Substitutions in a nanobody modelled against ribosomal protein bL21

The target was bL21, a protein of the large subunit of the bacterial ribosome. The site in question was a patch of beta strand and adjoining loops.

Target sequence: MTESRYAVIEAQGLQYRVAKEEEHILPHMGAEPGQEVTFDRVLLIADGKGVKIGQPLVEGASVKVQVLGTERGPKIQVGVYKRRKKYRRKIGYRDTLTRVKILDIRG

Starting binder, a nanobody of 120 residues: QVQLQESGGGSVQAGGSLRLSCVASGSITSIGDADWYRQAPGKQRELVAGIYSNGRTEYGDFVKGRFTISRDNAKNTVYLQMDSLKPEDTAVYYCAALIRRGDLPLIYYWGHGTQVTVSS

Modelled complex:
Amino acid sequence: MTESRYAVIEAQGLQYRVAKEEEHILPHMGAEPGQEVTFDRVLLIADGKGVKIGQPLVEGASVKVQVLGTERGPKIQVGVYKRRKKYRRKIGYRDTLTRVKILDIRG
Amino acid sequence: QVQLQESGGGSVQAGGSLRLSCVASGSITSIGDADWYRQAPGKQRELVAGIYSNGRTEYGDFVKGRFTISRDNAKNTVYLQMDSLKPEDTAVYYCAALIRRGDLPLIYYWGHGTQVTVSS
């Protein structure tokens, strides 16, 4: 009965629609494979019977995930400012991204 | 990097008391929910006590009022006061906690453990 259940979480300024057993690629969060991570900023929980909408957060709700691993993201440019001219110089690097599996939606 | 470090373990005679401490260090905003677990040789790790960020506590059935979990958020420290100790309480005790780091999601960290030995 929970297969239709999903949550919208907010993490690092982004929103993710997640359901139990799904895998997601999330931004770097300093987590290692096997660690448990809890997202306590839940904006919405929905199932086949209704929707709980946060104001702004659904009180008492959380989403627990397990870190499956890390992945390298695509190469992106990072701005570097020179103080005198506010010059911005883009420098390429790759982010470390986090692959997770959704374990539980509580709310 | 975040680390949890237990201290306060040692040897004590049955009926005695120990106070365990768990200090969280590193780039930490706060400690969320925190737990103490224990593991005796050849046994699975079992929950001893938990304390929620709102102060609510839970205890394993075997505790029977003998242990008290508490927290000091200003020192990023969680405590386990163990009274009326029995030889059956002999184990390695582990601290574990959800750690908030800025606006990042909370990560559950484990300490390295501290030995508690209770002799007859």

All structures and binding outcomes were predicted by computation, and none was measured. Residues are numbered sequentially along each chain, not by an antibody scheme. Every substitution was in the binder, in its CDR3 loop unless otherwise stated, and each mutant was built on and compared with the best design so far.

The first mutant changed Leu106 to Arg. The leucine had no dependable contacts, since the starting binder could not be placed on the target with confidence. The modelled interface was likely worse than that of the start. The mutant's placement was also uncertain, leaving no structural explanation.

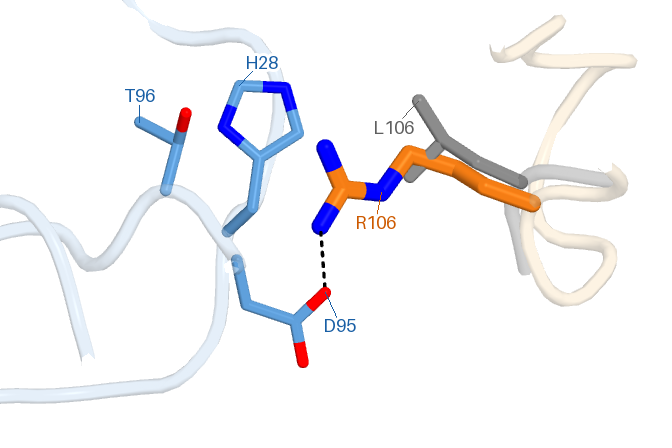
Leu106 to Arg near target His28, Asp95 and Thr96, with the old binder laid onto the new pose, the old side chain gray, the new one orange and target residues blue. In every panel, a dashed line is a polar contact in that particular model; only those that persist from model to model count as bonds in the text.

Next, Tyr108, likewise without reliable contacts, was changed to Arg. The predicted result was a large improvement in binding, and the substitution was kept. Arg108 lay against target Glu36, forming both a salt bridge and a hydrogen bond between the two backbones. A long, positive side chain facing an acidic one probably helped settle the loop along this strand.

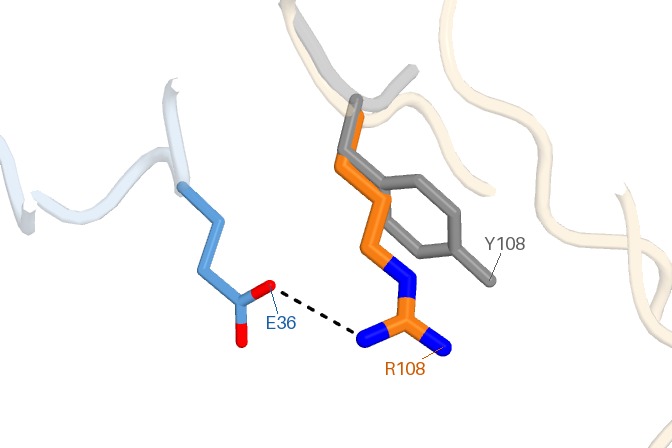
Tyr108 to Arg beside target Glu36.

Leu98, which only grazed target Thr38, was then changed to Asp. Predicted binding went up, and this became the best design so far. The aspartate touched Thr38 just as lightly, and the salt bridge from binder Arg108 to target Glu36 disappeared, so the contacts did not account for the gain.

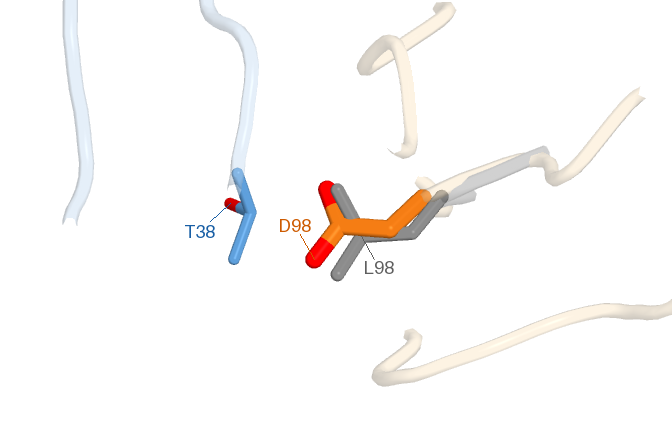
Leu98 to Asp beside target Thr38.

Arg108 still rested on target Glu36 and bonded to its backbone when it was changed to Asn. The modelled interface was much worse than that of the best design so far. Asn108 kept both contacts and added a backbone hydrogen bond to target Gln35, while binder Leu106 left target Asp40. The extra bond apparently could not replace arginine's length or charge.

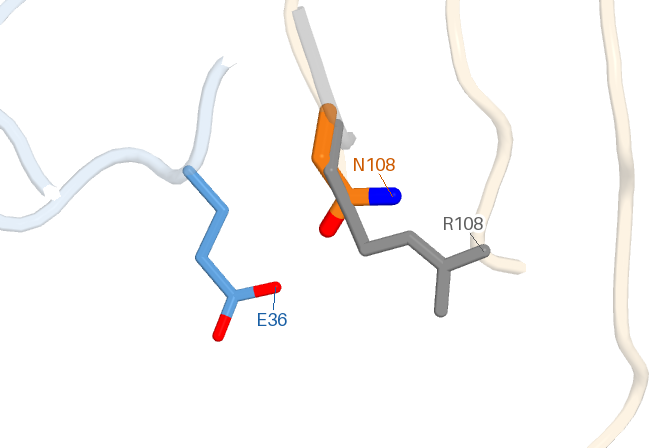
Arg108 to Asn beside target Glu36.

The same Arg108, with its contacts to target Glu36, was next changed to His. A large loss of binding was predicted. Histidine preserved the packing and the backbone bond, but it is shorter and mostly uncharged. Arginine's advantage over tyrosine, asparagine and histidine suggested that a positive charge near Glu36 helped even without a steady salt bridge.

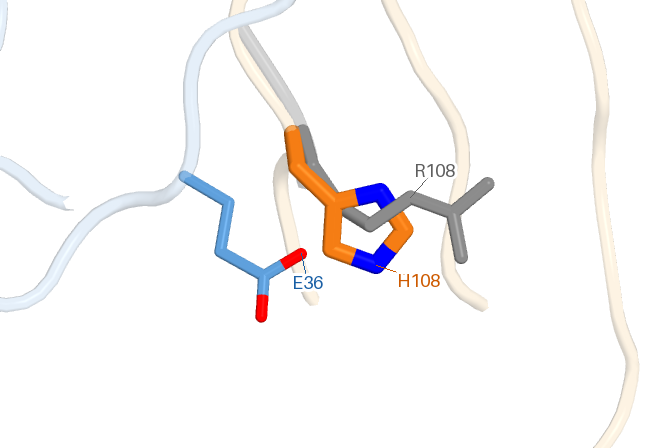
Arg108 to His beside target Glu36.

The neighbouring Tyr109, which brushed target Gln35, was changed to Trp. Predicted binding stayed about where it was, and the tyrosine was retained. The larger ring made the same marginal contact, as might be expected at the rim of an interface.

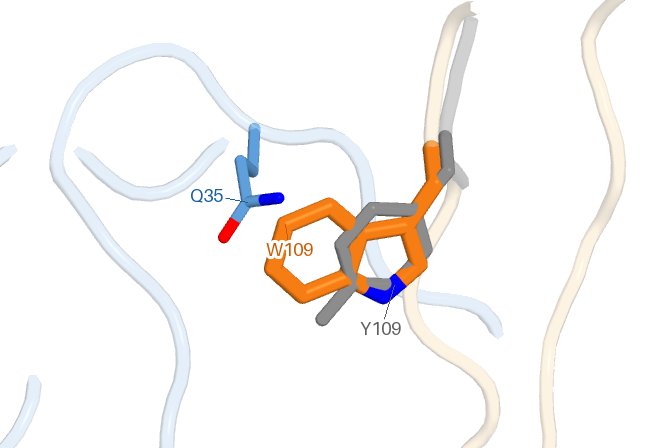
Tyr109 to Trp beside target Gln35.

Arg101, which hydrogen-bonded to the backbone of target Gly30, was changed to Tyr. The modelled interface was roughly equal to that of the best design so far. Tyr101 found no steady partner, and binder Leu106 exchanged its packing on target Asp40 for Thr38. The Gly30 bond seemed to contribute little, perhaps because water can satisfy an exposed backbone equally well.

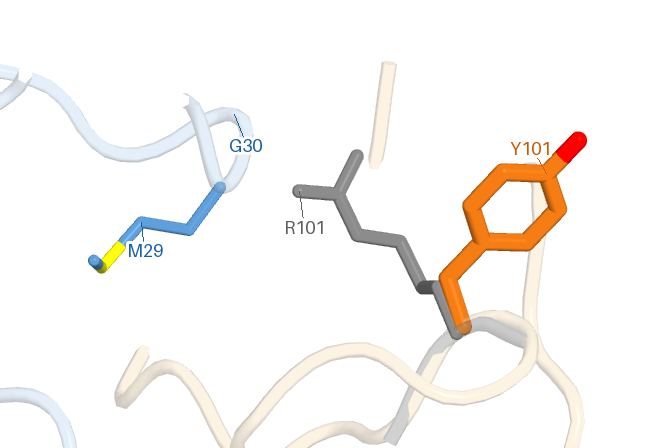
Arg101 to Tyr near target Met29 and Gly30.

One mutant combined Arg101 to Asn with Ile107 to Lys. The arginine had bonded to target Gly30, and the isoleucine had packed against target Ala31 and Gln35. The predicted result was a large loss of binding. Asn101 had no lasting contact, and Lys107 kept only Gln35. The binder shifted, its Leu104 leaving target Met29 and its CDR1 residue Asp33 reaching target Ser62 and Lys64. A long, charged side chain may have fitted poorly beside Ala31, although the two substitutions were not separated.

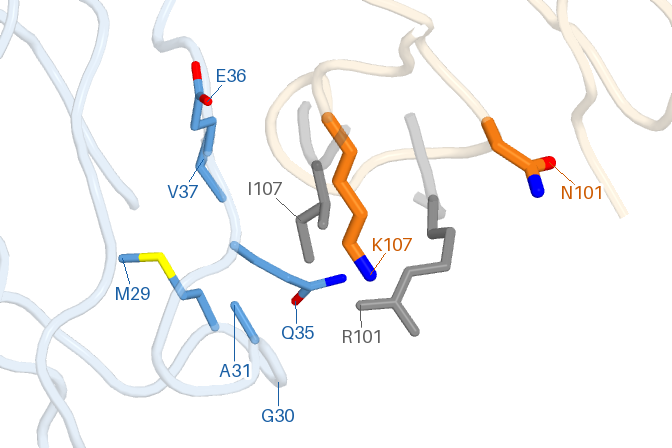
Ile107 to Lys and Arg101 to Asn, with target Met29 to Ala31 and Gln35 to Val37.

Arg101, the partner of target Gly30, was then changed to Lys alone. Predicted binding held about level, and the arginine stayed. Lys101 made no steady contact, while binder Leu106 gained packing on target Thr38. Again the Gly30 bond appeared dispensable.

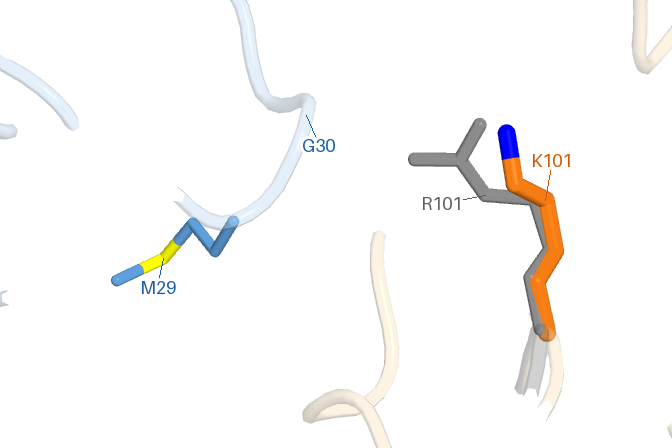
Arg101 to Lys near target Met29 and Gly30.

Arg101 to Lys was next paired with Ile107 to Tyr, altering the residues that met target Gly30, Ala31 and Gln35. The modelled interface was far poorer than that of the best design so far. Lys101 again lacked a partner. Tyr107 reached target Val37 as well as Ala31 and Gln35, but the binder moved, and its Leu104 and Pro105 both lost target Met29. New salt bridges from binder Asp33 to target Lys64 and Arg106, and packing of binder Tyr52 on that arginine, did not compensate. Since Lys101 alone had been neutral, the bulky tyrosine was the likely cause.

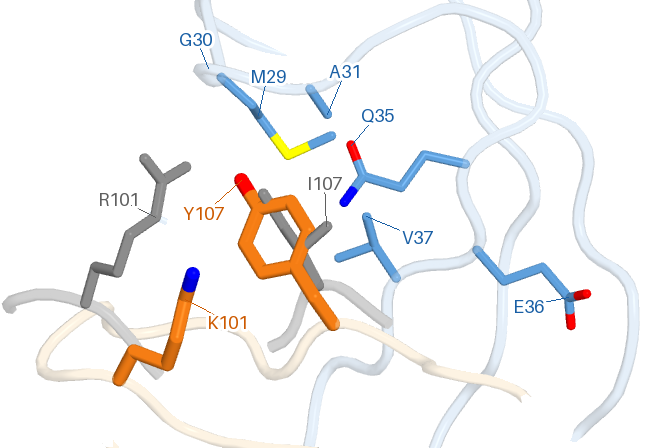
Ile107 to Tyr and Arg101 to Lys, with target Met29 to Ala31 and Gln35 to Val37.

Ile107, seated against target Ala31 and Gln35, was then changed to Arg by itself. A large loss of binding was predicted, and the binder could no longer be placed reliably. This single substitution supported the inference that the space suited a compact, nonpolar side chain.

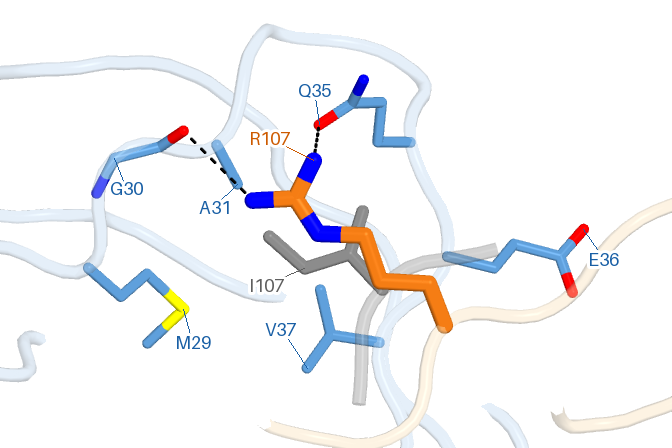
Ile107 to Arg, with target Met29 to Ala31 and Gln35 to Val37.

Another mutant joined Asp33 to Gln, in CDR1, with Pro105 to Met. The aspartate had no regular partner, whereas the proline sat against target Met29, Val37 and Phe39. Predicted binding fell sharply. Gln33 grazed target Arg106, and Met105 kept the proline's partners and added Gln12, but binder Leu104 lost target Met29. Proline's rigid ring may have held the loop in shape, though an effect of Gln33 could not be excluded.

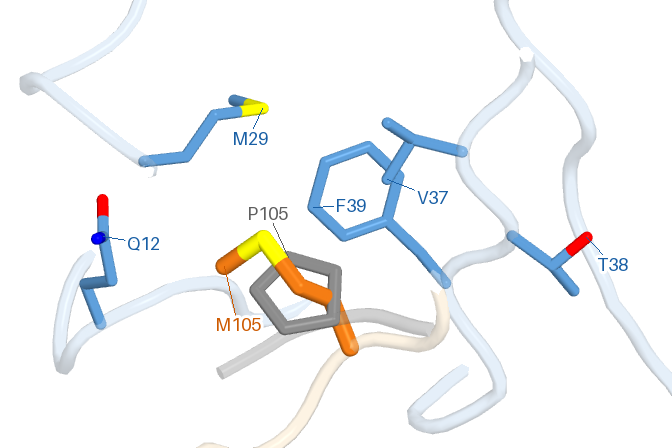
Pro105 to Met, with target Gln12, Met29, Val37, Thr38 and Phe39.

Leu104, which lay against target Gln12 and Met29, was changed to Phe. The modelled interface was about as good as that of the best design so far, which was retained. The ring extended the packing to target His28 and Gly30, suggesting that there was room here but little reward for filling it.

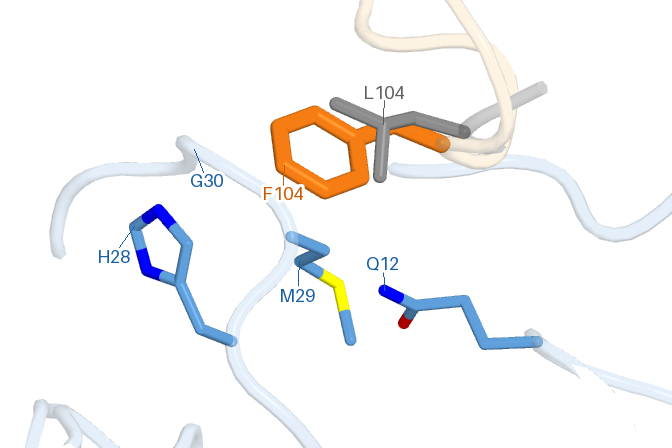
Leu104 to Phe, with target Gln12, His28, Met29 and Gly30.

Arg100 to His was then combined with Ile107 to Tyr. The arginine had formed a salt bridge with target Asp40, and the isoleucine had rested on target Ala31 and Gln35. The predicted result was a large loss of binding, with no trustworthy placement of the binder. Removing a charge pair and crowding position 107 could each have contributed.

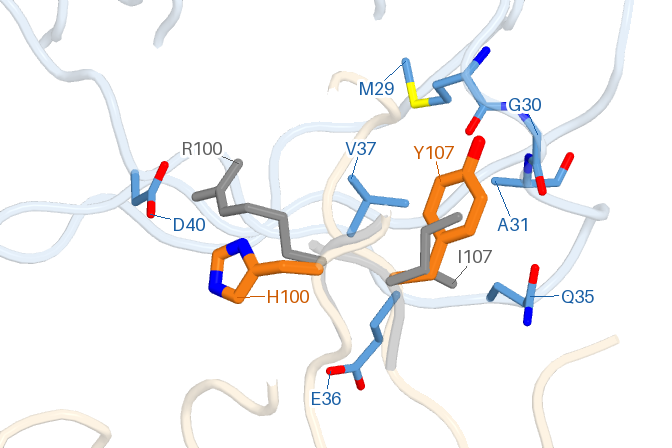
Ile107 to Tyr and Arg100 to His, laid onto the earlier design's pose, with target Met29 to Ala31, Gln35 to Val37 and Asp40.

Tyr52 to Lys, in CDR2, was paired with Ile107 to Val. The tyrosine had no steady contact, and the isoleucine touched target Ala31 and Gln35. Predicted binding rose, and both substitutions were carried forward. Val107 kept the same partners, and binder Leu106 moved its packing from target Asp40 to Thr38. Lys52 lay near target Arg106, a pairing of like charges that offered no obvious benefit. The smaller valine may have let the loop sit more closely, but neither substitution was tested alone.

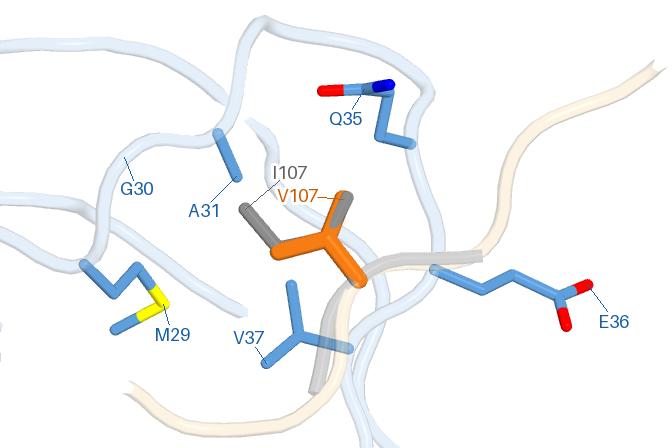
Ile107 to Val, with target Met29 to Ala31 and Gln35 to Val37.

In this design Leu104 packed against target Met29, and it was changed to Val. The modelled interface was likely worse than that of the best design so far. Val104 only skimmed target Gln12 and Met29, binder Pro105 lost Met29, and binder Leu106 returned from target Thr38 to Asp40. Valine was probably too short to cover the methionine as leucine and phenylalanine had.

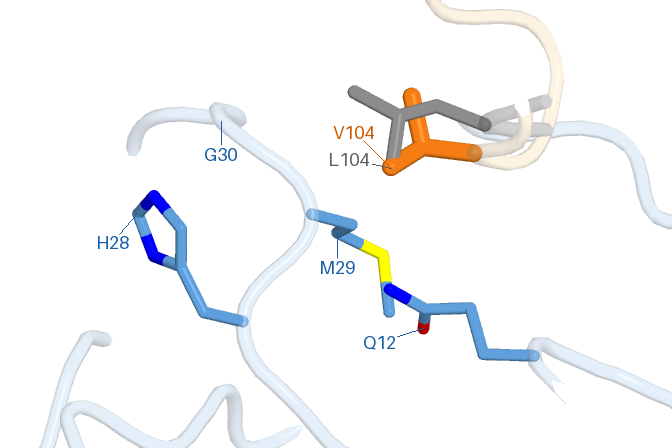
Leu104 to Val, with target Gln12, His28, Met29 and Gly30.

Arg100 to His was next joined with Leu106 to Tyr. The arginine had paired with target Asp40, while the leucine had packed on target Thr38 and shared a backbone hydrogen bond with it. A loss of binding was predicted. His100 had no steady partner, and Tyr106 kept the backbone bond without the packing. Either missing contact could have been responsible.

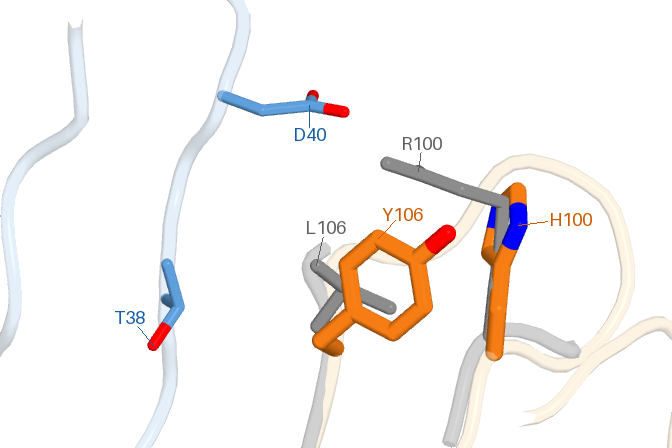
Leu106 to Tyr and Arg100 to His, with target Thr38 and Asp40.

Arg101, still bonded to target Gly30, was changed to Gln. Predicted binding hardly moved, and the arginine remained. Gln101 made no lasting contact, and binder Leu106 lost its packing on target Thr38. As with tyrosine and lysine, the position appeared tolerant.

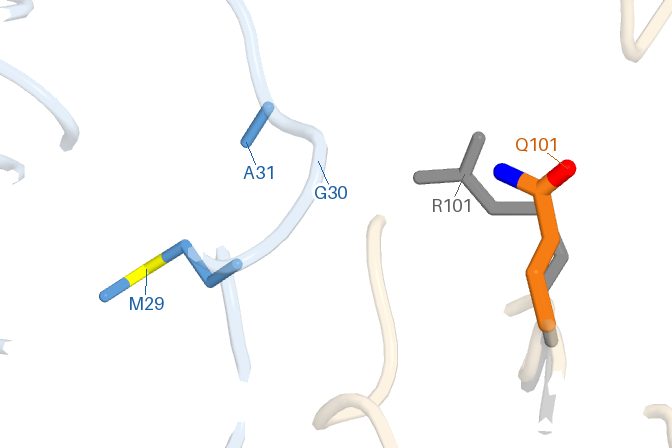
Arg101 to Gln near target Met29, Gly30 and Ala31.

Arg100 to His was also combined with Val107 to Tyr, replacing the partner of target Asp40 and the residue lying on target Ala31 and Gln35. The modelled interface was much worse than that of the best design so far, and the binder's position became uncertain. The mutant pairing His100 with Tyr106 had stayed in place, which pointed towards Tyr107 without isolating it.

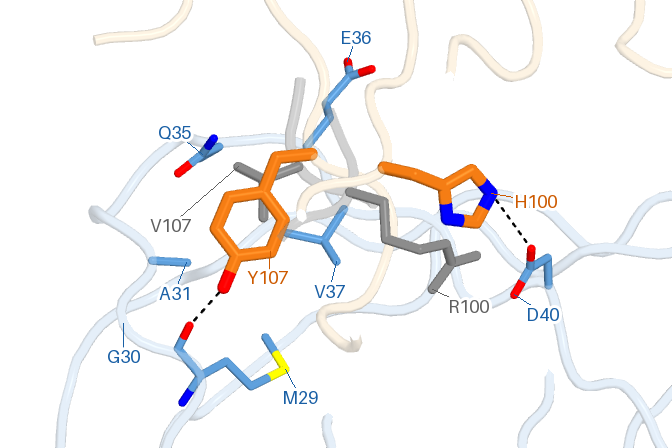
Val107 to Tyr and Arg100 to His, laid out with target Met29 to Ala31, Gln35 to Val37 and Asp40.

The best design overall carried Tyr52 to Lys, Leu98 to Asp, Ile107 to Val and Tyr108 to Arg. It was predicted to bind far better than the start, and its interface was modelled with confidence.

Final sequence: QVQLQESGGGSVQAGGSLRLSCVASGSITSIGDADWYRQAPGKQRELVAGIKSNGRTEYGDFVKGRFTISRDNAKNTVYLQMDSLKPEDTAVYYCAADIRRGDLPLVRYWGHGTQVTVSS

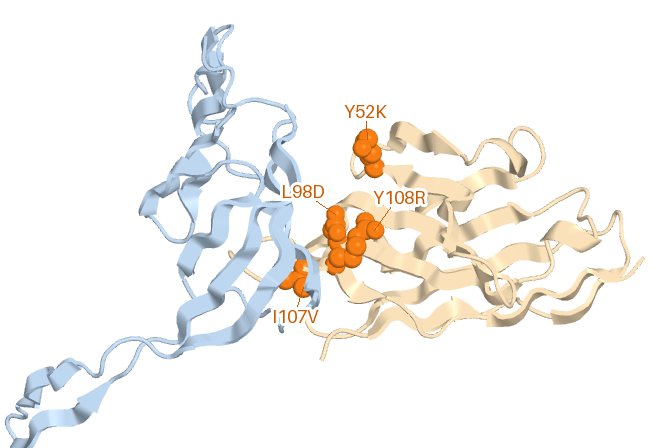
The whole final complex, with the target pale blue, the binder pale orange and the side chains that differ from the start as orange spheres.

The predictions favored a CDR3 lying along the target strand, with backbone hydrogen bonds from binder positions 106 and 108 to target Thr38 and Glu36. Position 108 called for arginine, long and positive, over tyrosine, asparagine or histidine. Position 107 called for compact valine or isoleucine against target Ala31 and Gln35, and position 104 for leucine or phenylalanine, large enough to cover target Met29. Binder Pro105 on target Met29, Val37 and Phe39, binder Leu106 on target Thr38, and binder Arg100 opposite target Asp40 also seemed worth keeping, although that evidence came mostly from double mutants. Aspartate was preferred to leucine at 98 for unclear reasons, while positions 101 and 109 tolerated the single substitutions tried. The predictions argued against bulky or charged side chains at 107, a short one at 104, and gaining peripheral contacts at the expense of the packing on target Met29.